# Designing a minibinder against a PaaI family thioesterase

Target, a PaaI family thioesterase from Actinomycetes: MTNEPAHAFPLADFLEMVTGVTGPGVAMARLNAGPKHLNPHGTVHGAVLFAMADTAMGAATMNVLESKQLCASIDVQLRFCKPAFGGELVATTTVVQQGKRVIQLQGDIRDSGGSLIALASGSFAVIDRTREG

Starting binder, 93 residues: DDDDDDDALEELLERVRGFAFAIAELLVDPGEEAEVSLDLLRGESPYQATVRVRREPLDRPNTFELTATITVRNLRTGRSMTETPSTIVTREQ

The predicted pose of the binder on its target:
């Protein structure tokens, strides 16, 4: 729905992930990883980490857009640095360049001890809902 | 009904508590506070939370009390719950 928040959706509920804007063009996503977040090898699934980064980037992007604009990811890339085995994970993402039609972001995911789990980068398209003329 | 909504509010409070302590530790300078608003979904219902966090230094080095005031509101019904949790953290170099 056009009025629903970009980061409040059924997958976020399933992951028990909370996402919020924490500063201008900055957002964080946090979850407590348990059994449902793990891959068969007992580490936090890469798809979970991707969802954290993508969601936080979307929130940060929406924070710098006008109220009538929307965004959609063009790409989100993770570089996995260290496996996580469960517990608190925090993704922090920041808008690093704002173009008229494309927003560039960077971020990372860290565990409760501050260890770098993954680096993130991404670009998001700006979509105008209403056009004048 | 009310019981289902109370269960959802309690679950969301737990999730928001984790987020609140994370931001208190990571983003709030010692002796300072911050406020964040969050949009949440539980089942098919939208919720909103307001989080006020504080980070207070204690008498021990690298030791802080993290305090949060959290209100979660069901946007469909208007029901809400508020809690004021706290925890103590120590970070060693």
């Amino acid at each position: 729905m056009t009025n629903e928040p970009a980061h409040a959706f059924p997958l976020a509920d399933f992951l028990e992930m909370v996402t919020g804007v924490t500063g201008p063009g900055v957002a964080m996503a946090r979850l407590n990883a348990g059994p449902k977040h793990l891959n068969p090898h007992g580490t936090v699934h890469g798809a979970v980490l991707f969802a954290m980064a993508d969601t936080a980037m979307g929130a940060a992007t929406m924070n710098v857009l006008e109220s009538k604009q929307l965004c959609a990811s063009i790409d989100v890339q993770l570089r996995f640095c260290k496996p996580a085995f469960g517990g608190e994970l925090v993704a922090t993402t920041t808008v690093v360049q704002q173009g008229k039609r494309v927003i560039q972001l960077q971020g990372d995911i860290r565990d409760s001890g501050g260890s770098l789990i993954a680096l993130a980068s991404g670009s998001f398209a700006v979509i105008d809902r209403t056009r004048e003329g | 009904d009310d019981d289902d909504d109370d269960d959802a509010l309690e679950e969301l409070l737990e999730r928001v508590r984790g987020f609140a302590f994370a931001i208190a530790e990571l983003l709030v300078d010692p002796g300072e506070e911050a406020e964040v608003s969050l949009d949440l979904l539980r089942g098919e219902s939208p919720y909103q939370a307001t989080v006020r966090v504080r980070r207070e230094p204690l008498d021990r080095p690298n030791t802080f009390e993290l305090t949060a005031t959290i209100t979660v509101r069901n946007l469909r019904t208007g029901r809400s719950m508020t809690e004021t949790p706290s925890t103590i953290v120590t970070r060693e170099q």

The site on the target includes a strand running from Val18 to Thr22, neighbouring strand residues Met28 and Arg30, helical Pro10 and Asp13, and loop residues such as Pro5, Ala8, Phe9 and Glu16. The binder meets it mainly with its first helix and first strand.

All structures and effects on binding here are computed rather than measured, and may be mistaken. Each step alters the template, the best design so far, and is compared with it. Changed residues always belong to the binder.

## Step 1

Problem: Helix residue Gly18 grazes the target's Arg30, and strand residue Arg42 forms a salt bridge with the target's Asp13. What do Gly18Glu and Arg42Tyr do?

Solution: The variant ranks far lower, with no reliable placement on the target. Tyrosine cannot supply a positive charge for Asp13, and glutamate may crowd the space left by glycine. Either could be responsible.

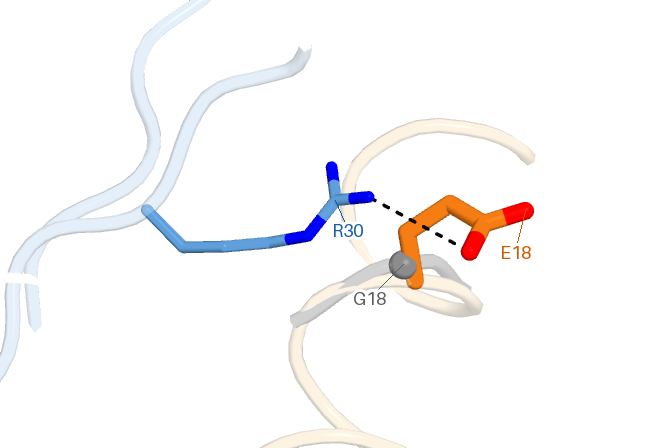
Gly18Glu near the target's Arg30, with the old side chain gray, the new one orange and target residues blue. Throughout, dashed lines are the polar contacts of just the one model drawn; the text counts only contacts that most of the models share.

## Step 2

Problem: Loop residue Leu27 rests on the target's Thr22 and Met28, and strand residue Asp39 on its Pro5. How do Leu27Lys and Asp39Pro fare?

Solution: The ranking is essentially unchanged, so the template stays. Lys27 keeps only Met28, Pro39 touches Pro5 and His7, and the binder's Ile23 moves from Met28 to Thr22. Both changed positions appear tolerant.

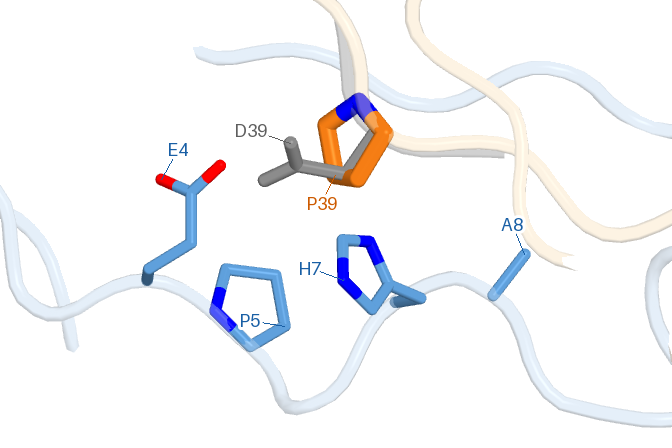
Asp39Pro with the target's Glu4, Pro5, His7 and Ala8.

## Step 3

Problem: On the helix, Arg15 pairs with the target's Asp13 and lies against Glu16 and Val18. Phe19 covers the target's Val18, Thr19, Gly20 and Met28. What follows from Arg15Val and Phe19Tyr?

Solution: Together they are expected to reduce affinity sharply, and no convincing complex emerges. Valine lacks arginine's reach and charge, while tyrosine may push a hydroxyl into a snug, largely nonpolar contact.

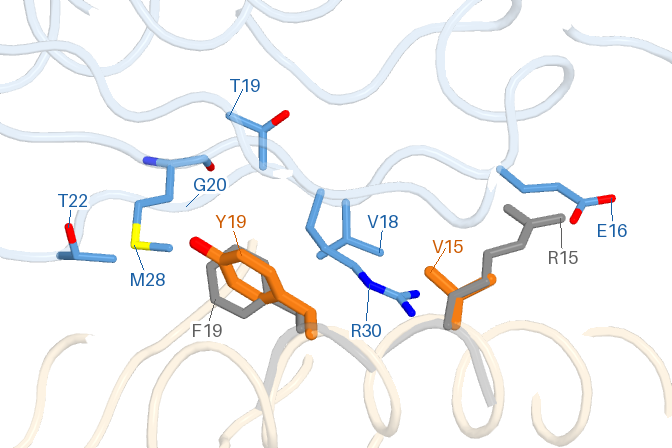
Arg15Val and Phe19Tyr with target residues including Glu16, Val18, Gly20 and Met28.

## Step 4

Problem: Strand residue Leu40 leans on the target's Val18, and Arg42 pairs with its Asp13. Where do Leu40Ala and Arg42Ile leave the design?

Solution: It ranks much lower, and its position on the target becomes uncertain. Less hydrophobic cover for Val18, the missing charge near Asp13, or both could explain this.

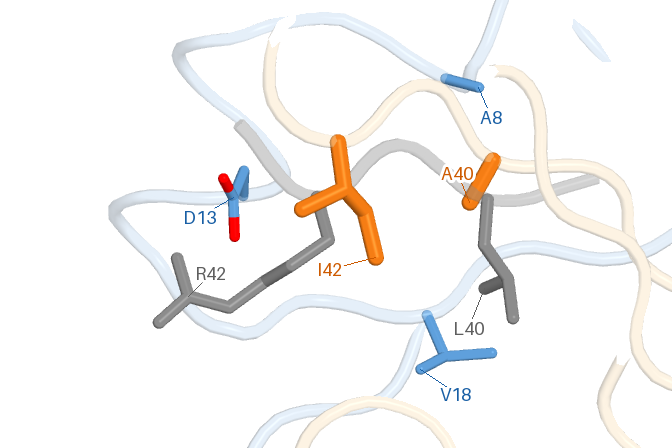
Leu40Ala and Arg42Ile with the target's Ala8, Asp13 and Val18.

## Step 5

Problem: Helix residue Leu26 only brushes the target's Met28 and Val90. Strand residue Leu38 is similarly loose against Val18, Thr19 and Gly20. What is the effect of Leu26Asn and Leu38Val?

Solution: This pair ranks higher and becomes the template. Val38 settles against Val18, while Asn26 just grazes Met28. The binder's Ile23 switches from Met28 to Thr22, and Leu27 loses both of these partners. Valine favors strands and may seat better here, though the gain cannot be assigned to one change.

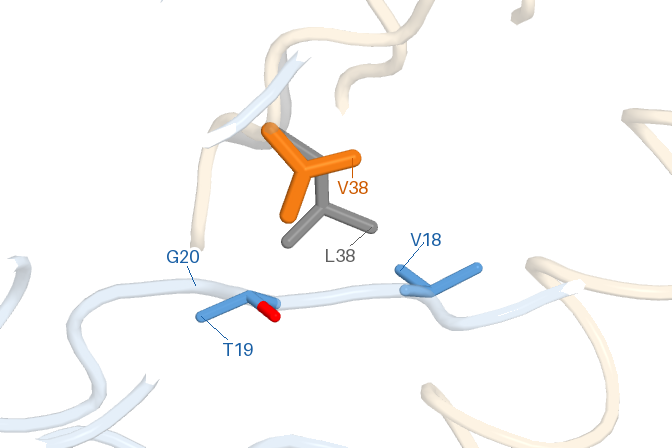
Leu38Val with the target's Val18, Thr19 and Gly20.

## Step 6

Problem: Arg15 now contacts the target's Asp13 and Glu16, and Leu40 still meets its Val18. How does the template respond to Arg15His and Leu40Phe?

Solution: A large drop in affinity is predicted, with no dependable binding arrangement. Histidine is shorter than arginine and mostly uncharged, so it probably serves this acidic patch poorly. The bulk of Phe40 may add to the cost.

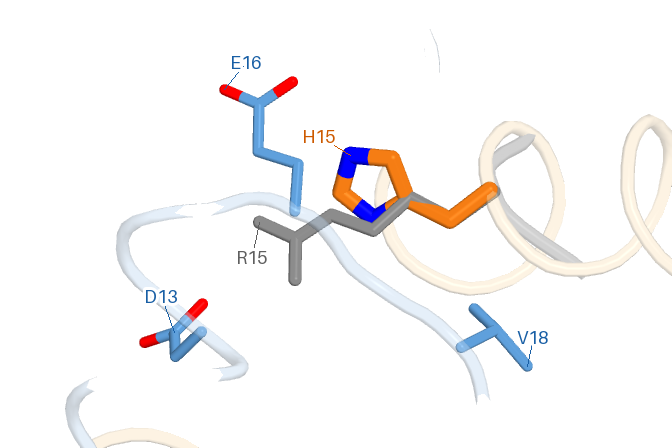
Arg15His with the target's Asp13, Glu16 and Val18.

## Step 7

Problem: Arg15 bridges to the target's Asp13, and Phe19 lies across Val18 to Gly20 and Met28. What happens with Arg15Glu and Phe19Leu?

Solution: The design falls far below the template and cannot be placed with confidence. Glutamate would likely be repelled by Asp13 and Glu16, and leucine lacks the ring's broad, flat face.

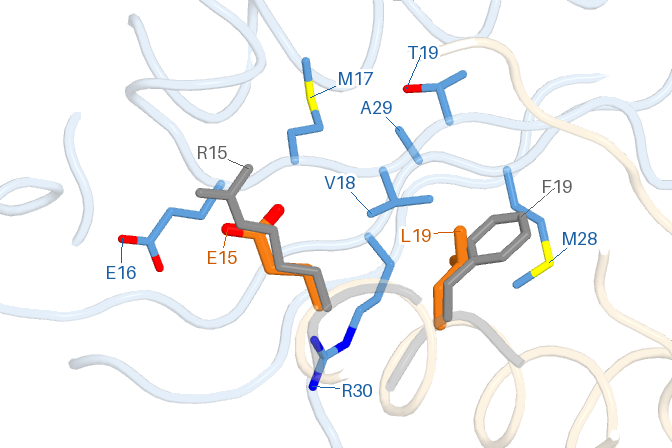
Arg15Glu and Phe19Leu with target residues including Glu16, Val18, Met28 and Arg30.

## Step 8

Problem: The same helix residues, Arg15 at the target's Asp13 and Phe19 over its strand, undergo Arg15Gln and Phe19Leu. How does this pair compare with the template?

Solution: It ranks far lower, again without a credible complex. Glutamine is neutral, so repulsion alone seems not to explain step 7. Losing the positive charge, the ring or both remains the likelier cause.

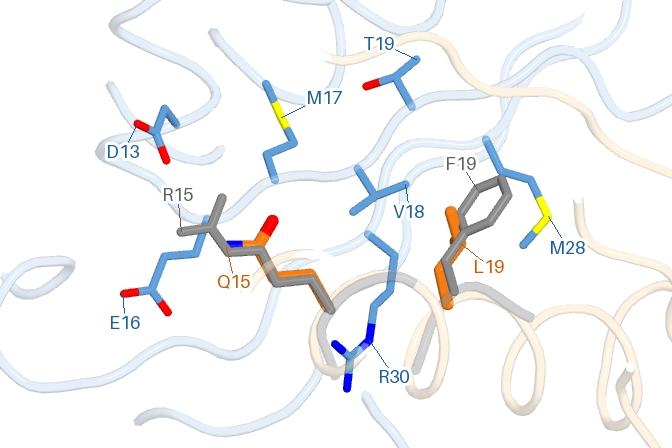
Arg15Gln and Phe19Leu with target residues including Asp13, Glu16, Val18 and Met28.

## Step 9

Problem: Strand residues Val38 and Leu40 both press on the target's Val18. What should Val38Ala and Leu40Glu do?

Solution: They are expected to reduce affinity greatly, and the docking becomes unreliable. Alanine offers little surface and glutamate is costly to bury, so Val18 probably loses its nonpolar surroundings.

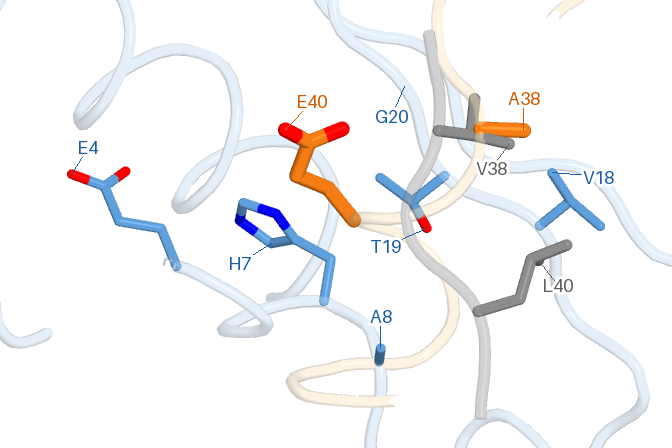
Val38Ala and Leu40Glu with target residues including Ala8, Val18, Thr19 and Gly20.

## Step 10

Problem: Gly18 sits at the edge of the target's Arg30, while strand residue Leu41 nestles against its Ala8, Phe9 and Pro10. How do Gly18Ala and Leu41Phe rank?

Solution: Far lower, with no trustworthy fit to the site. Both changes add volume, so crowding is plausible, but it is unclear at which position.

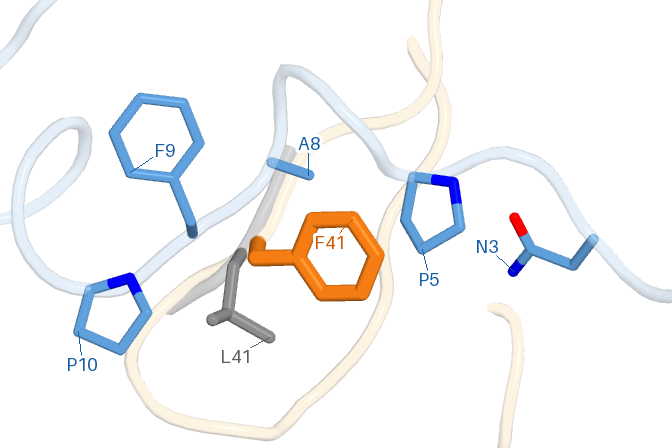
Leu41Phe with target residues including Ala8, Phe9 and Pro10.

## Step 11

Problem: Phe19 covers the target's strand and Met28, and Leu41 its Ala8 to Pro10. What comes of Phe19Leu and Leu41Ala?

Solution: The variant ranks much lower, and the binder is modelled in a different pose. Leu19 has no persistent partner, and Ala41 merely skims the target's Cys71. Shrinking both hydrophobic residues probably leaves too little to hold the original arrangement, even with both arginines present.

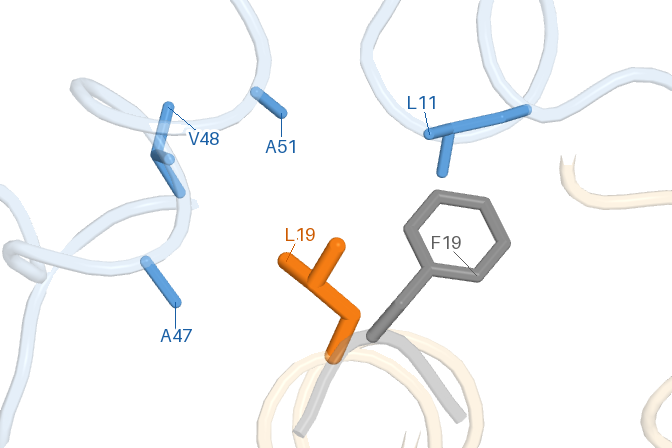
Phe19Leu with the target's Leu11, Ala47, Val48 and Ala51.

## Step 12

Problem: Arg15 and Arg42 each form a salt bridge with the target's Asp13, and Arg15 also touches Glu16. What is predicted for Arg15Glu and Arg42Glu?

Solution: The pair is expected to reduce affinity steeply, leaving no well-defined complex. Both bridges become impossible, and the new carboxylates would probably repel the acidic patch.

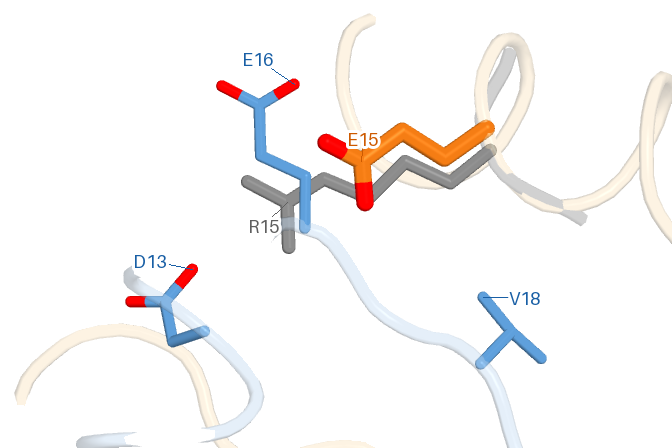
Arg15Glu with the target's Asp13, Glu16 and Val18.

## Step 13

Problem: In this template, Asp39 lightly touches the target's Glu4, Pro5, His7 and Ala8, and Arg42 pairs with Asp13. How do Asp39Glu and Arg42Gln fare?

Solution: The ranking drops a long way, and the pose is uncertain. Since position 39 accepted proline in step 2, suspicion falls on the charge lost at 42, although a longer acid near the target's Glu4 could also hurt.

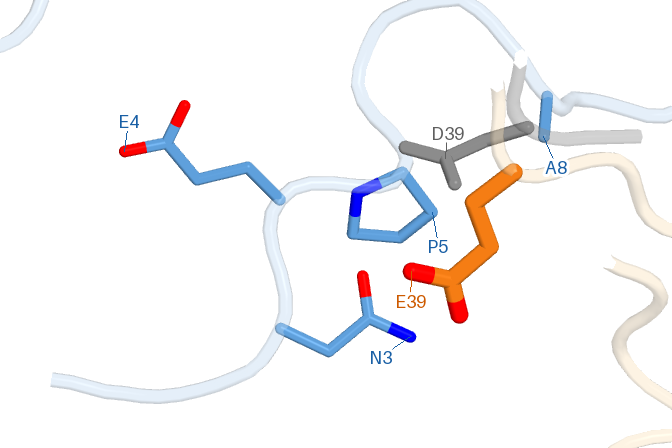
Asp39Glu with the target's Asn3, Glu4, Pro5 and Ala8.

## Step 14

Problem: Neither loop residue Leu27 nor strand residue Ala34 has a lasting contact with the target. What do Leu27Ala and Ala34Leu do?

Solution: They are expected to enhance affinity, and the variant becomes the template. Leu34 reaches the target's Thr22, while Ala27 brushes Thr22 and Met28. The binder's Ile23 regains Met28, and its Val36 now lies against Gly20. Moving bulk from loop to strand seems to extend the packed surface, though neither change is tested alone.

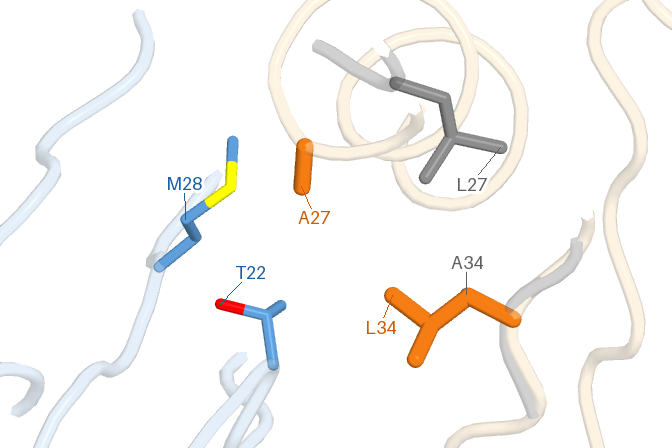
Leu27Ala and Ala34Leu with the target's Thr22 and Met28.

## Step 15

Problem: Phe19 still spans the target's Val18 to Gly20 and Met28, and Asp39 rests on Pro5. What results from Phe19Tyr and Asp39Arg?

Solution: This design ranks far lower and finds no convincing seat on the target. Tyr19 also appears in step 3, with a similar result, which suggests its hydroxyl fits poorly. A cost from Arg39 cannot be excluded.

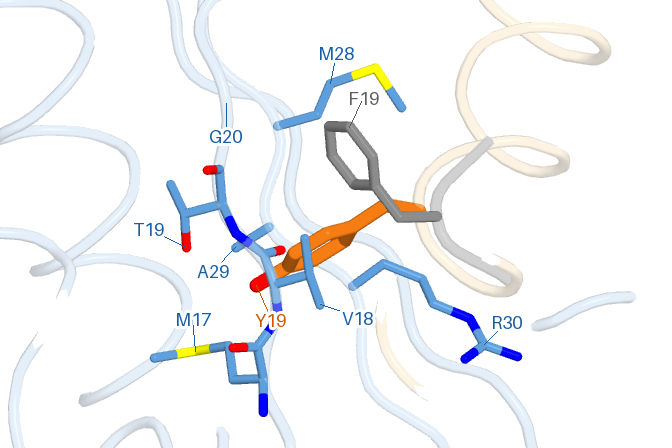
Phe19Tyr with target residues including Val18, Thr19, Gly20 and Met28.

## Step 16

Problem: Asp39 meets the target's Pro5, and Arg42 bridges to its Asp13. How do Asp39Asn and Arg42Lys compare with the template?

Solution: They rank about level, and the template is kept. Asn39 lies against Pro5 and Ala8 and hydrogen bonds to the backbone of the target's Ala6. Lys42 only grazes Asp13, so that salt bridge is not indispensable. A nearby positive charge may suffice, or the gains at 39 may offset the loss.

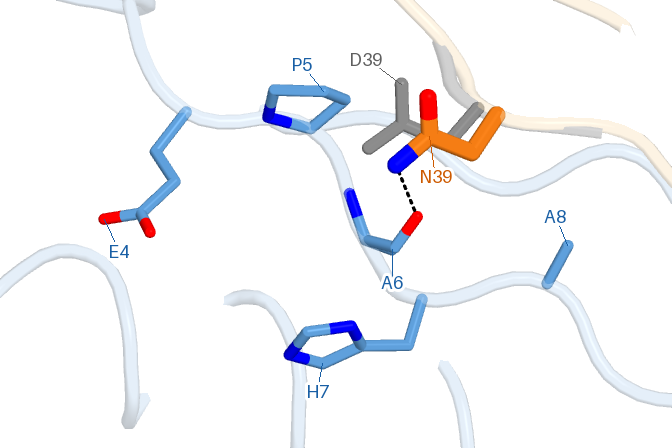
Asp39Asn with target residues Glu4 to Ala8, including Ala6.

## Step 17

Problem: Gly18 is just within reach of the target's Arg30, and Phe19 covers the neighbouring strand and Met28. What is the effect of Gly18Asn and Phe19Met?

Solution: Predicted affinity falls sharply, with no reliable pose. Flexible methionine may be a poor substitute for a flat ring, and asparagine may not fit in glycine's place.

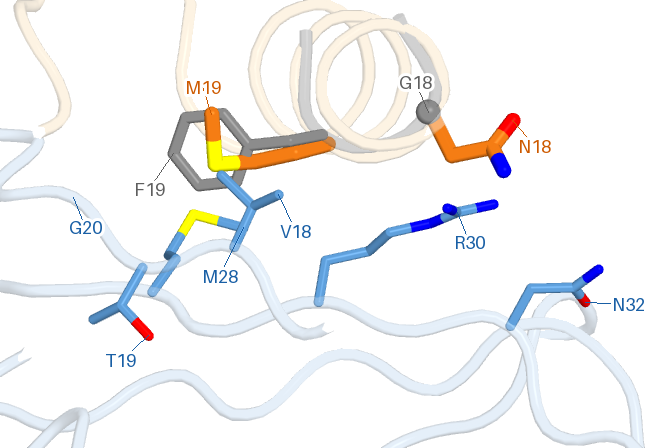
Gly18Asn and Phe19Met with target residues including Val18, Gly20, Met28 and Arg30.

## Step 18

Problem: Val38 and Leu40 share the target's Val18. Where do Val38Met and Leu40Phe place the design?

Solution: It ranks lower, so the template stands. Both new residues still contact Val18, while Arg15 gains Val18 and Phe19 gains the target's Arg30. However, Leu41 loses Phe9 and Pro10, and the binder's Gly43 loses its backbone hydrogen bond to Asp13. The extra bulk probably levers this end of the strand away. Because a pose survives with Phe40, His15 looks the likelier main cause in step 6, though the templates differ.

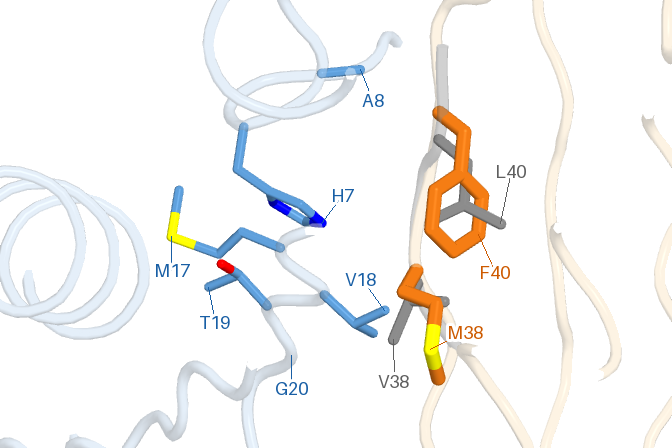
Val38Met and Leu40Phe with target residues including Ala8, Val18, Thr19 and Gly20.

## The resulting design

The best design comes from step 14 and carries Leu26Asn, Leu27Ala, Ala34Leu and Leu38Val. It ranks far higher than the start, and its interface is predicted with confidence.

Final binder: DDDDDDDALEELLERVRGFAFAIAENAVDPGEELEVSVDLLRGESPYQATVRVRREPLDRPNTFELTATITVRNLRTGRSMTETPSTIVTREQ

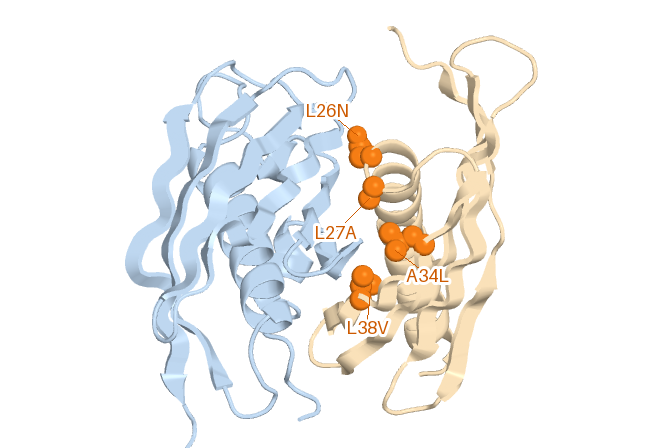
The whole final complex, with the target pale blue, the binder pale orange and side chains that differ from the start as orange spheres.

## What this target wants

The predictions favor close nonpolar packing along the target's strand from Val18 to Thr22 and onto Met28. The binder's helix supplies Phe19 and Ile23. Its strand supplies Leu34 and Val36 toward Thr22 and Gly20, Val38 and Leu40 around Val18, and Leu41 against Ala8 to Pro10.

At the target's Asp13, they favor positive charge: arginine at binder position 15, and arginine or possibly lysine at 42, with the Gly43 backbone close enough to hydrogen bond. Positions 27 and 39 appear more forgiving.

The predictions argue against neutral or acidic replacements at 15 and 42, substitutes for Phe19, added side chains at Gly18, and shrinking or enlarging Val38, Leu40 and Leu41. Because every change is tested alongside another, these single-position preferences remain inferences.